Antibody Fv substitutions against SirA

The target was the response regulator SirA from Gammaproteobacteria, or possibly one domain of it.

Target sequence: MPTFDKELDTSGLNCPMPVMKTKKMLQSLEAGQVLHLLATDVGTKSDIPALVNKTGDQIVETSEEGGKFHFYIRKAS

Starting Fv: VH: QVQLVQSGAEVKKPGASVKVSCKAFGYTFTGDYIHWVRQAPGQGLEWVGWIRMGNGYTNYAQKFQGRVTMTRDTSISTAYMELSRLRSDDTAVYYCARQSFLTGYFDIWGQGTMVTVSS VL: DIQMTQSPSSVSASVGDRVTIACRASESIEDALNWYQQRPGKAPQLLIYAASNLQSGVPSRFSGSGSGTDFTLTINSLQPEDFATYYCQQFLFSPRTFGGGTKLEIK

Here is the predicted structure of the unmutated complex.
Amino acid sequence: MPTFDKELDTSGLNCPMPVMKTKKMLQSLEAGQVLHLLATDVGTKSDIPALVNKTGDQIVETSEEGGKFHFYIRKAS
Amino acid sequence: QVQLVQSGAEVKKPGASVKVSCKAFGYTFTGDYIHWVRQAPGQGLEWVGWIRMGNGYTNYAQKFQGRVTMTRDTSISTAYMELSRLRSDDTAVYYCARQSFLTGYFDIWGQGTMVTVSS
Amino acid sequence: DIQMTQSPSSVSASVGDRVTIACRASESIEDALNWYQQRPGKAPQLLIYAASNLQSGVPSRFSGSGSGTDFTLTINSLQPEDFATYYCQQFLFSPRTFGGGTKLEIK
């Protein structure tokens, strides 16, 4: 698992709440910081990649474990 | 101009199925959800479910699970809702509504499709 | 499911009046609440999103407030075109749920 600077757990939240909360958290991060996002909504599997493509941030790793989706997102310069 | 245009009114007998279409004009759907919301005559709004246009993932209200199927055809920018085993209390106007994947609100609504279920 | 209770169910008011509509959630929904307007025979239209944000093109006489469980839609200086039914909707949890509606009649 990559190291991370912040964690956001959106387990149990329905679309679009995981994406909305992730966008807000990424806006608060400094360049190079890594967000660990946990989600359970299947919509996040497409919405999180779409978000980071739009913001220019980078997904550095994804995984599925324990019924949750894991995203590691690096804030761009 | 962005708009959603739905198929015309339907009259069905109990036990039948209905399939309502919702075509988008003025933009491409791939980043959006289409929600279906119904309104029985003189009543309020009831959420049926959503479909994610880019990949076809769906989420249905439990009340409709097993009777509703939502599909899409991205080549013609169209979403569909099919409701089976119709009952008289399924009589309602069925709306489609757009939600961007970045927002929590329905910013564009179709005109509605009246579905009447009667003997 | 989250129950959304609107009050009053109907209100009759005059042009120029200030009208307040309440919406209560059965448990906290943070600020994940939208307000829609539905004119007779028409589809709903978005007025307010995320409790207090005015949608583009909506007159400034509309405003929303609240968080948690208690929310309010306010119309300042009621106009003839404001004759409609108003619905709140929560979007924090699935299924999405609407309030029962408030019918606003103009005298």

The site combined a loop from Gly12 to Pro16 with helical residues including Met17, Val19, Lys21, Asp47, Ala50 and Leu51. Numbering is sequential along each chain. Binder residues are marked VH or VL, and unmarked residues are SirA's. All structures and outcomes were computed, and none was confirmed by experiment. The starting Fv served as the first lead.

1. VH Phe101 to Gly and VL Ser94 to Thr: predicted binding sharply down against the current lead. The VH ring had rested on Val19, Asp47, Ala50 and Leu51, and VL Ser94 on Asn14. The variant could not be placed reliably, so uncovering that largely nonpolar patch was only a plausible cause.

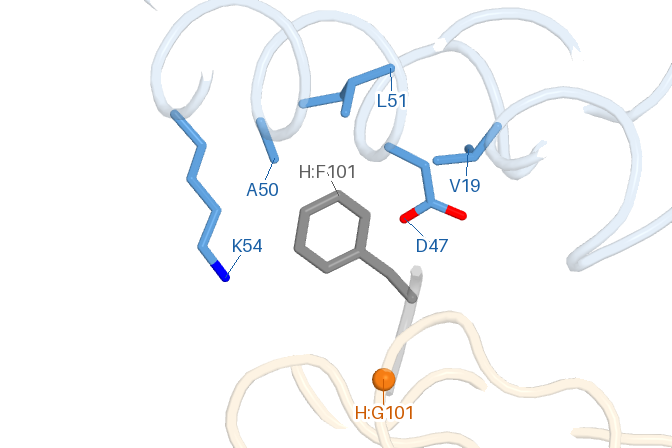
VH Phe101 to Gly near Val19, Asp47, Ala50 and Leu51, with the old side chain gray, the new orange and target residues blue. These views use one predicted model apiece and draw its polar contacts as dashes; only those that persist from model to model count as bonds in the text.

2. This design modelled VH Gly31 to Asp and VH Phe101 to Trp, which appeared to leave binding about unchanged. The indole kept the phenyl ring's partners and reached Lys54, while VH Leu102 traded Lys54 for Val19. Neither residue at VH 31 engaged SirA consistently. The lead was retained.

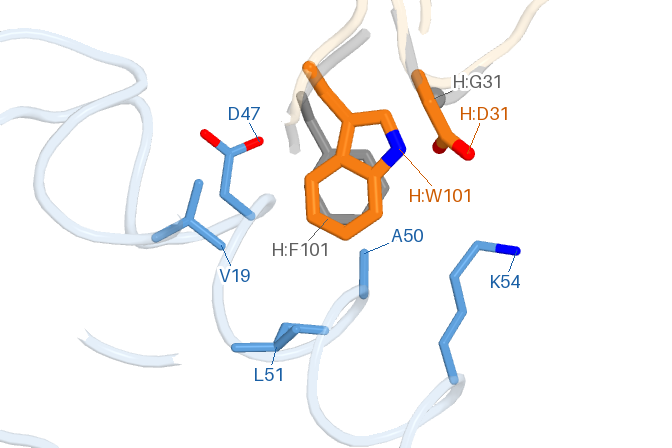
VH Phe101 to Trp and VH Gly31 to Asp, with Val19, Leu51 and Lys54.

3. VL Glu30 to Asn and VL Arg96 to Trp: a predicted impairment, so neither was kept. The neutral amide gave up a salt bridge to Lys21. VL Trp96 settled against Cys15, which arginine had only grazed, and VL Phe91 gained Pro16. The lost charge pair may have outweighed this packing.

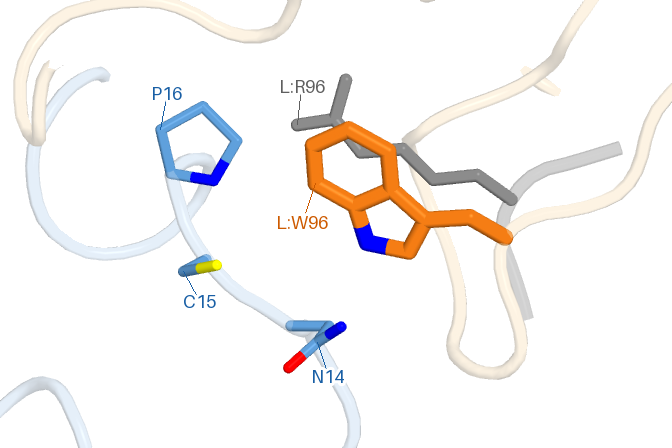
VL Arg96 to Trp near Asn14, Cys15 and Pro16.

4. VH Phe101 to Trp and VL Leu92 to Tyr against the current lead: advantage to the variant in predicted binding. VL Tyr92 kept Leu13 and Met17, and added packing on Lys21 and a backbone hydrogen bond with Asn14. The partners of VH 101 were unchanged. Given the tie in design 2, tyrosine seemed the likelier contributor. Both were carried forward.

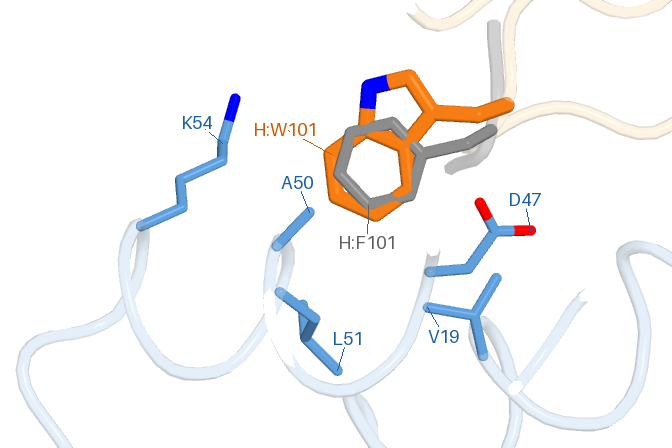
VH Phe101 to Trp near Val19, Asp47 and Leu51.

5. The variant with VL Tyr92 to Phe and VL Arg96 to Gly was expected to bind more weakly than the current lead, which stayed. Phenylalanine preserved tyrosine's contacts, while glycine lost arginine's hydrogen bond to the Cys15 backbone. A looser CDR-L3 or the missing hydroxyl could have been responsible.

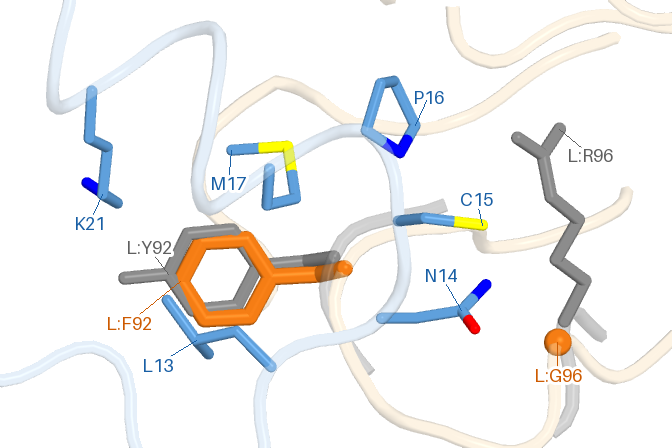
VL Tyr92 to Phe and VL Arg96 to Gly, with Cys15, Met17 and Lys21.

6. VL Tyr92 to Leu and VL Ser94 to Arg: predicted binding down, and the lead unchanged. Leucine held Leu13, Met17 and the Asn14 backbone bond but no longer reached Lys21. Arginine lay against Asn14 as serine had, and VH Gln99 gained Pro16. Losing the ring beside Lys21 was one plausible cost.

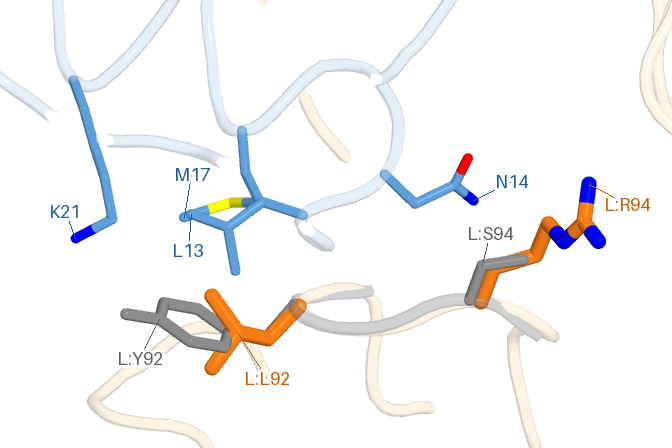
VL Tyr92 to Leu and VL Ser94 to Arg, with Asn14, Met17 and Lys21.

7. Modelled here were VH Gly104 to Val and VL Tyr92 to Trp, which appeared to impair binding severely and were dropped. Valine pressed on Pro16, which glycine had only brushed, and tryptophan retained tyrosine's partners. The contacts did not explain the decline, although crowding was possible.

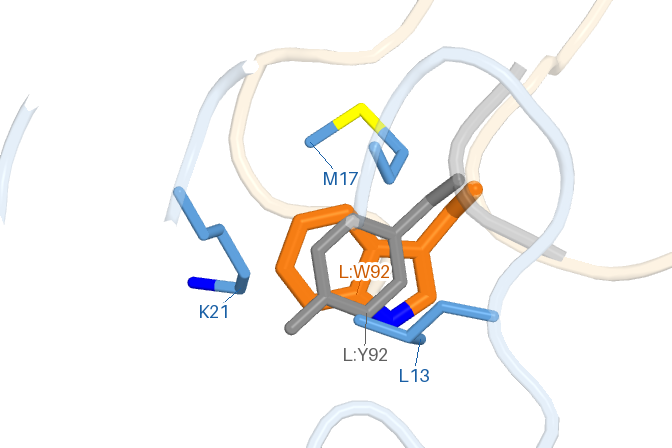
VL Tyr92 to Trp near Leu13, Met17 and Lys21.

8. VH Trp101 to Asn and VL Phe91 to Ile: a large predicted impairment. Asparagine hydrogen-bonded to Asp47 but abandoned Val19, Ala50 and Leu51, while isoleucine kept Pro16 and lost Met17. A polar bond apparently could not replace the nonpolar surface buried by the rings. Neither substitution was kept.

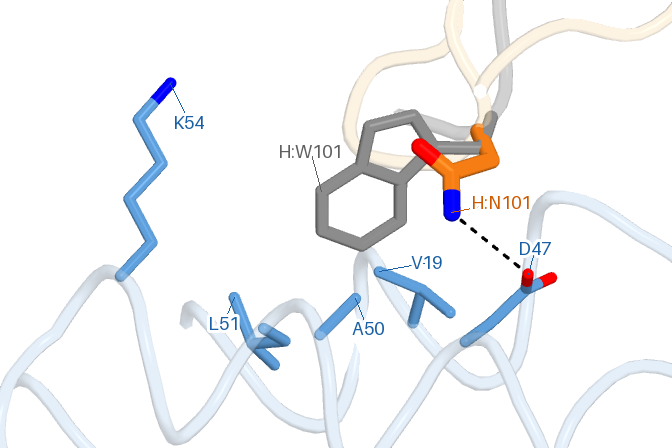
VH Trp101 to Asn near Val19, Asp47 and Leu51.

9. VL Phe91 to Tyr and VL Arg96 to Thr against the current lead: predicted advantage to the variant, which became the lead. VL Tyr91 stayed on Pro16 and Met17 and gained a hydrogen bond from its backbone to Asn14. Threonine gave up the Cys15 bond and only skimmed Asn14. The pair may have seated CDR-L3 better, but their contributions could not be separated.

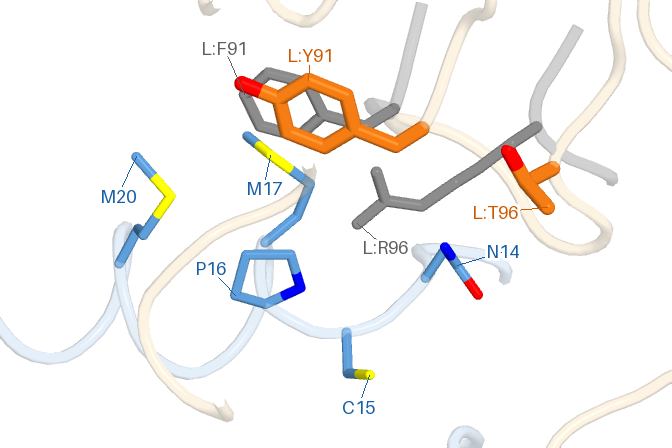
VL Phe91 to Tyr and VL Arg96 to Thr, with Asn14, Pro16 and Met17.

10. The variant with VH Gly54 to Val and VH Leu102 to Thr was expected to bind more strongly than the current lead, and replaced it. Valine newly grazed Ser46, while VH Arg52 lost its hydrogen bond there. Threonine kept faint contact with Pro16 and Met20 but withdrew from Val19 and Lys54. These changes offered no clear explanation.

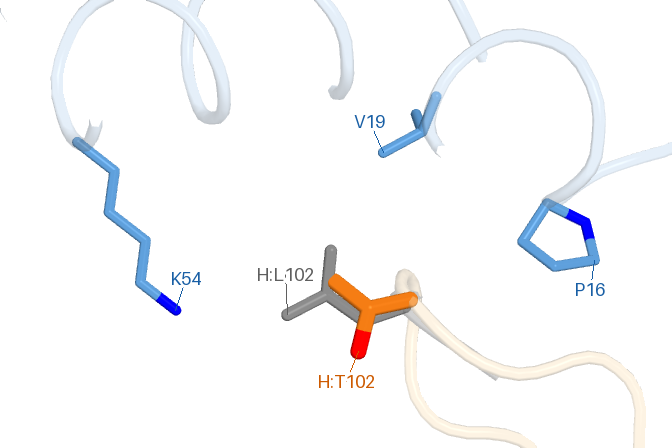
VH Leu102 to Thr near Pro16, Val19 and Lys54.

11. VH Gln99 to Val and VL Ala32 to Trp: predicted binding far down against the current lead, which stood. Valine lost glutamine's light touch on Cys15 and Pro16. Tryptophan covered Met17 and Met20, while VL Tyr91 left Met17 for Cys15 and lost its Asn14 hydrogen bond. VH Tyr57 also lost Lys45. The indole may have displaced a well-placed neighbour.

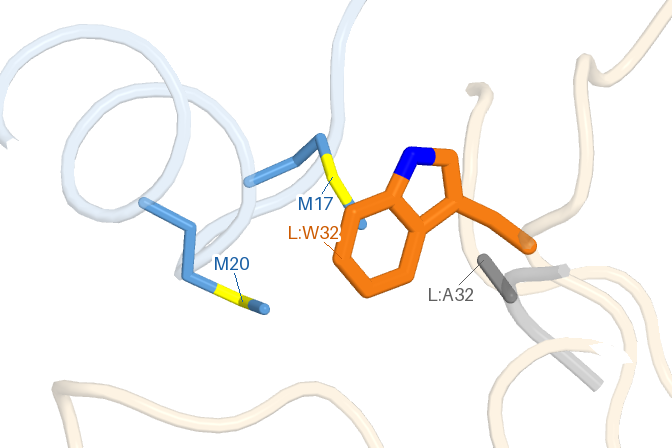
VL Ala32 to Trp near Met17 and Met20.

12. This design modelled VH Gly104 to Asp and VL Tyr91 to Met, which appeared to weaken binding and were discarded. Methionine lost the ring's packing and the Asn14 bond. Aspartate lay against Pro16 and Met17, nonpolar partners that probably offered a carboxylate little in return for shedding water.

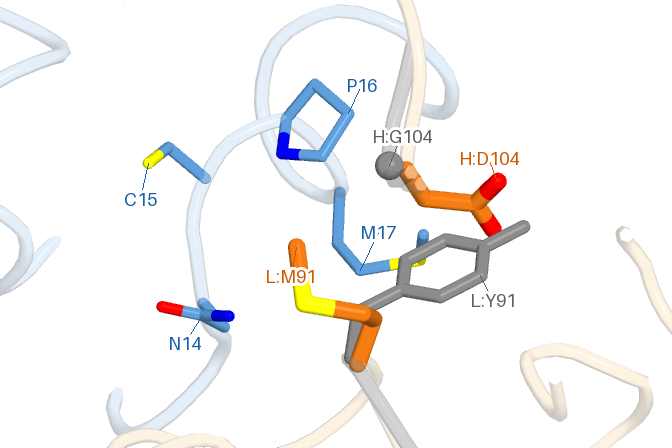
VL Tyr91 to Met and VH Gly104 to Asp, with Asn14, Pro16 and Met17.

13. VH Trp101 to Phe and VL Tyr91 to Phe: a predicted impairment, leaving the lead in place. The smaller VH ring fell short of Leu51. VL Phe91 held Pro16 and Met17 but lost the Asn14 bond. Because that bond came from the binder's backbone, the hydroxyl may have helped indirectly by positioning the loop.

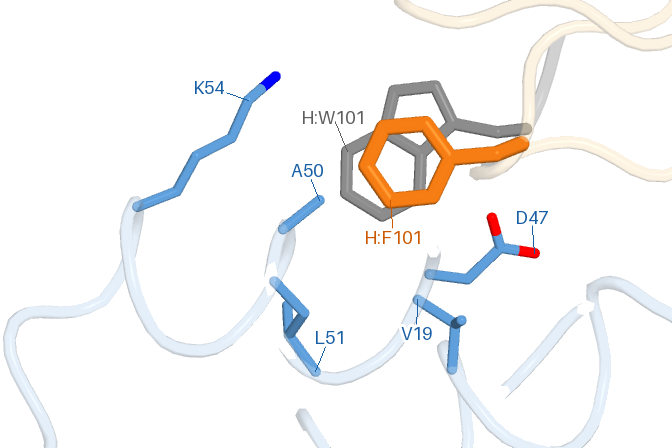
VH Trp101 to Phe near Val19, Ala50 and Leu51.

14. VL Asp31 to Glu and VL Phe93 to Tyr against the current lead: a predicted tie, and neither was adopted. Neither acid made lasting contact with SirA, and either ring rested on Leu13, so the added hydroxyl seemed to offer little.

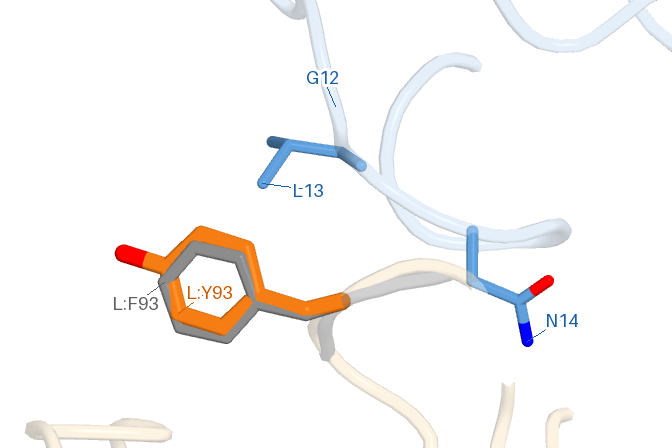
VL Phe93 to Tyr near Gly12, Leu13 and Asn14.

15. The variant with VL Tyr92 to Phe and VL Phe93 to Thr was expected to bind less well than the current lead, and was set aside. VL Phe92 lost Lys21, and threonine only brushed Leu13. The backbone bonds from VL Tyr91 to Asn14 and VL Ser94 to Gly12 also vanished, suggesting that the replaced side chains had helped align CDR-L3.

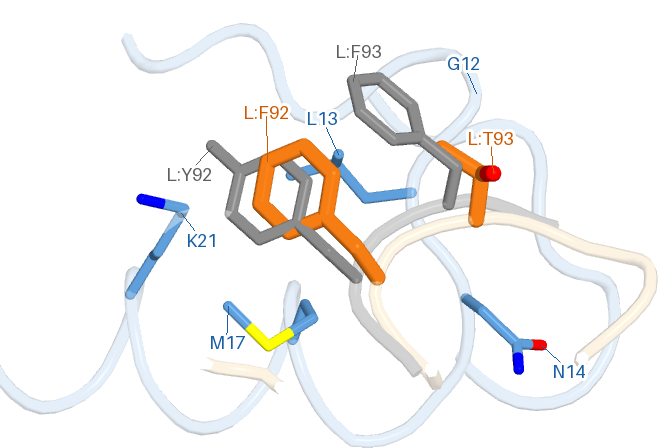
VL Tyr92 to Phe and VL Phe93 to Thr, with Gly12, Leu13 and Lys21.

16. VH Gly31 to Asp and VL Tyr92 to Arg: predicted binding steeply down, so the lead stayed. Arginine retained Leu13, Met17 and the Asn14 bond, but put a positive charge beside Lys21 where the ring had packed. With VH 31 still disengaged, repulsion was the likelier cause.

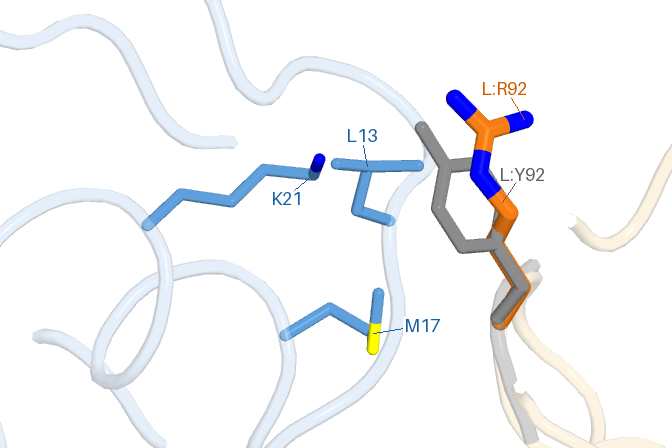
VL Tyr92 to Arg near Leu13, Met17 and Lys21.

17. Modelled here were VH Ser100 to Asn and VH Thr102 to Phe, which appeared to impair binding greatly and were rejected. VH 100 remained without stable contact. Phenylalanine reached Val19, Lys23 and Leu51, and VH Gln99 bonded to the Cys15 backbone, but VL Tyr91 lost its Asn14 bond. The extra bulk may have shifted the fit.

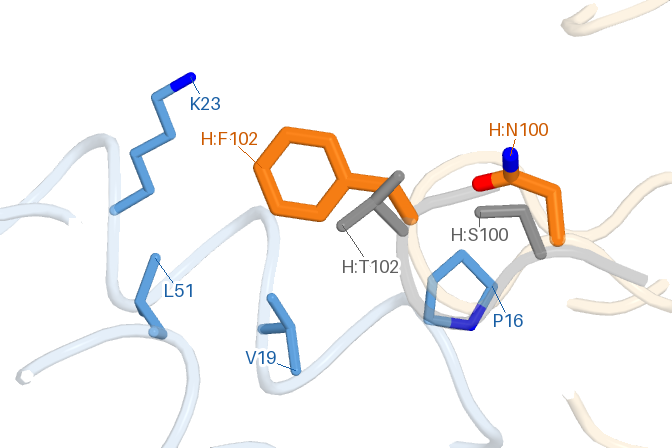
VH Thr102 to Phe and VH Ser100 to Asn, with Val19, Lys23 and Leu51.

18. VH Trp50 to Glu and VL Phe93 to Met: a large predicted impairment, and neither was kept. Glutamate gave up packing on Cys15 and Val42, and VL 93 moved from Leu13 to Gly12. VH Arg52 regained Ser46, but VH Tyr33 lost its packing on Asp47, VL Tyr91 its Asn14 bond and VL Tyr92 its Lys21 contact. Removing these rings seemed to unsettle both chains.

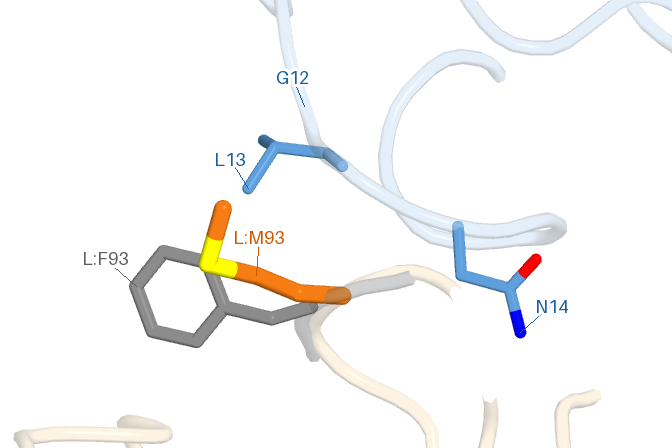
VL Phe93 to Met near Gly12, Leu13 and Asn14.

Design 10 was the best overall, with a confidently modelled interface and far better predicted binding than the start. It carried VH Val54, VH Trp101, VH Thr102, VL Tyr91, VL Tyr92 and VL Thr96.

Final Fv: VH: QVQLVQSGAEVKKPGASVKVSCKAFGYTFTGDYIHWVRQAPGQGLEWVGWIRMVNGYTNYAQKFQGRVTMTRDTSISTAYMELSRLRSDDTAVYYCARQSWTTGYFDIWGQGTMVTVSS VL: DIQMTQSPSSVSASVGDRVTIACRASESIEDALNWYQQRPGKAPQLLIYAASNLQSGVPSRFSGSGSGTDFTLTINSLQPEDFATYYCQQYYFSPTTFGGGTKLEIK

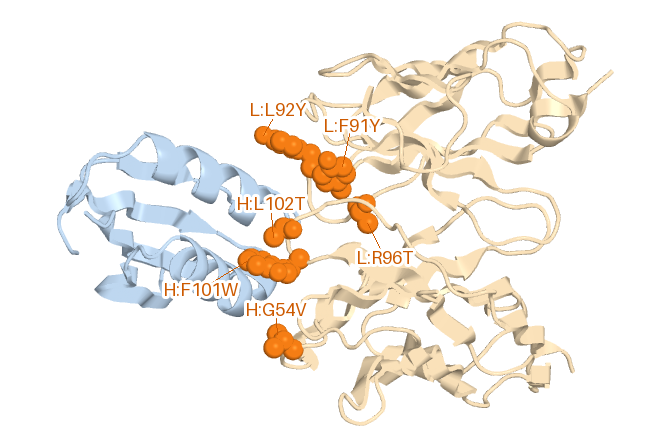
The final complex, with SirA pale blue, the Fv pale orange and side chains that differ from the start as orange spheres.

The predictions favored aromatic cover of SirA's nonpolar surface, though paired substitutions left individual preferences tentative. Trp at VH 101 spanned Val19, Ala50 and Leu51, and Trp at VH 50 covered Cys15 and Val42. Tyr at VL 91 and VL 92, with Phe or Tyr at VL 93, covered Leu13, Pro16 and Met17 while the CDR-L3 backbone bonded to Gly12 and Asn14. The target's charges had complementary partners: VL Glu30 for Lys21, and VH Arg52 with VH Tyr33 for Asp47.

The predictions disfavored designs that stripped away these rings, lost the acid facing Lys21 or placed a positive charge beside it. They also favored keeping VL 32, VH 102 and VH 104 small, since designs with added bulk there fared worse despite making new contacts.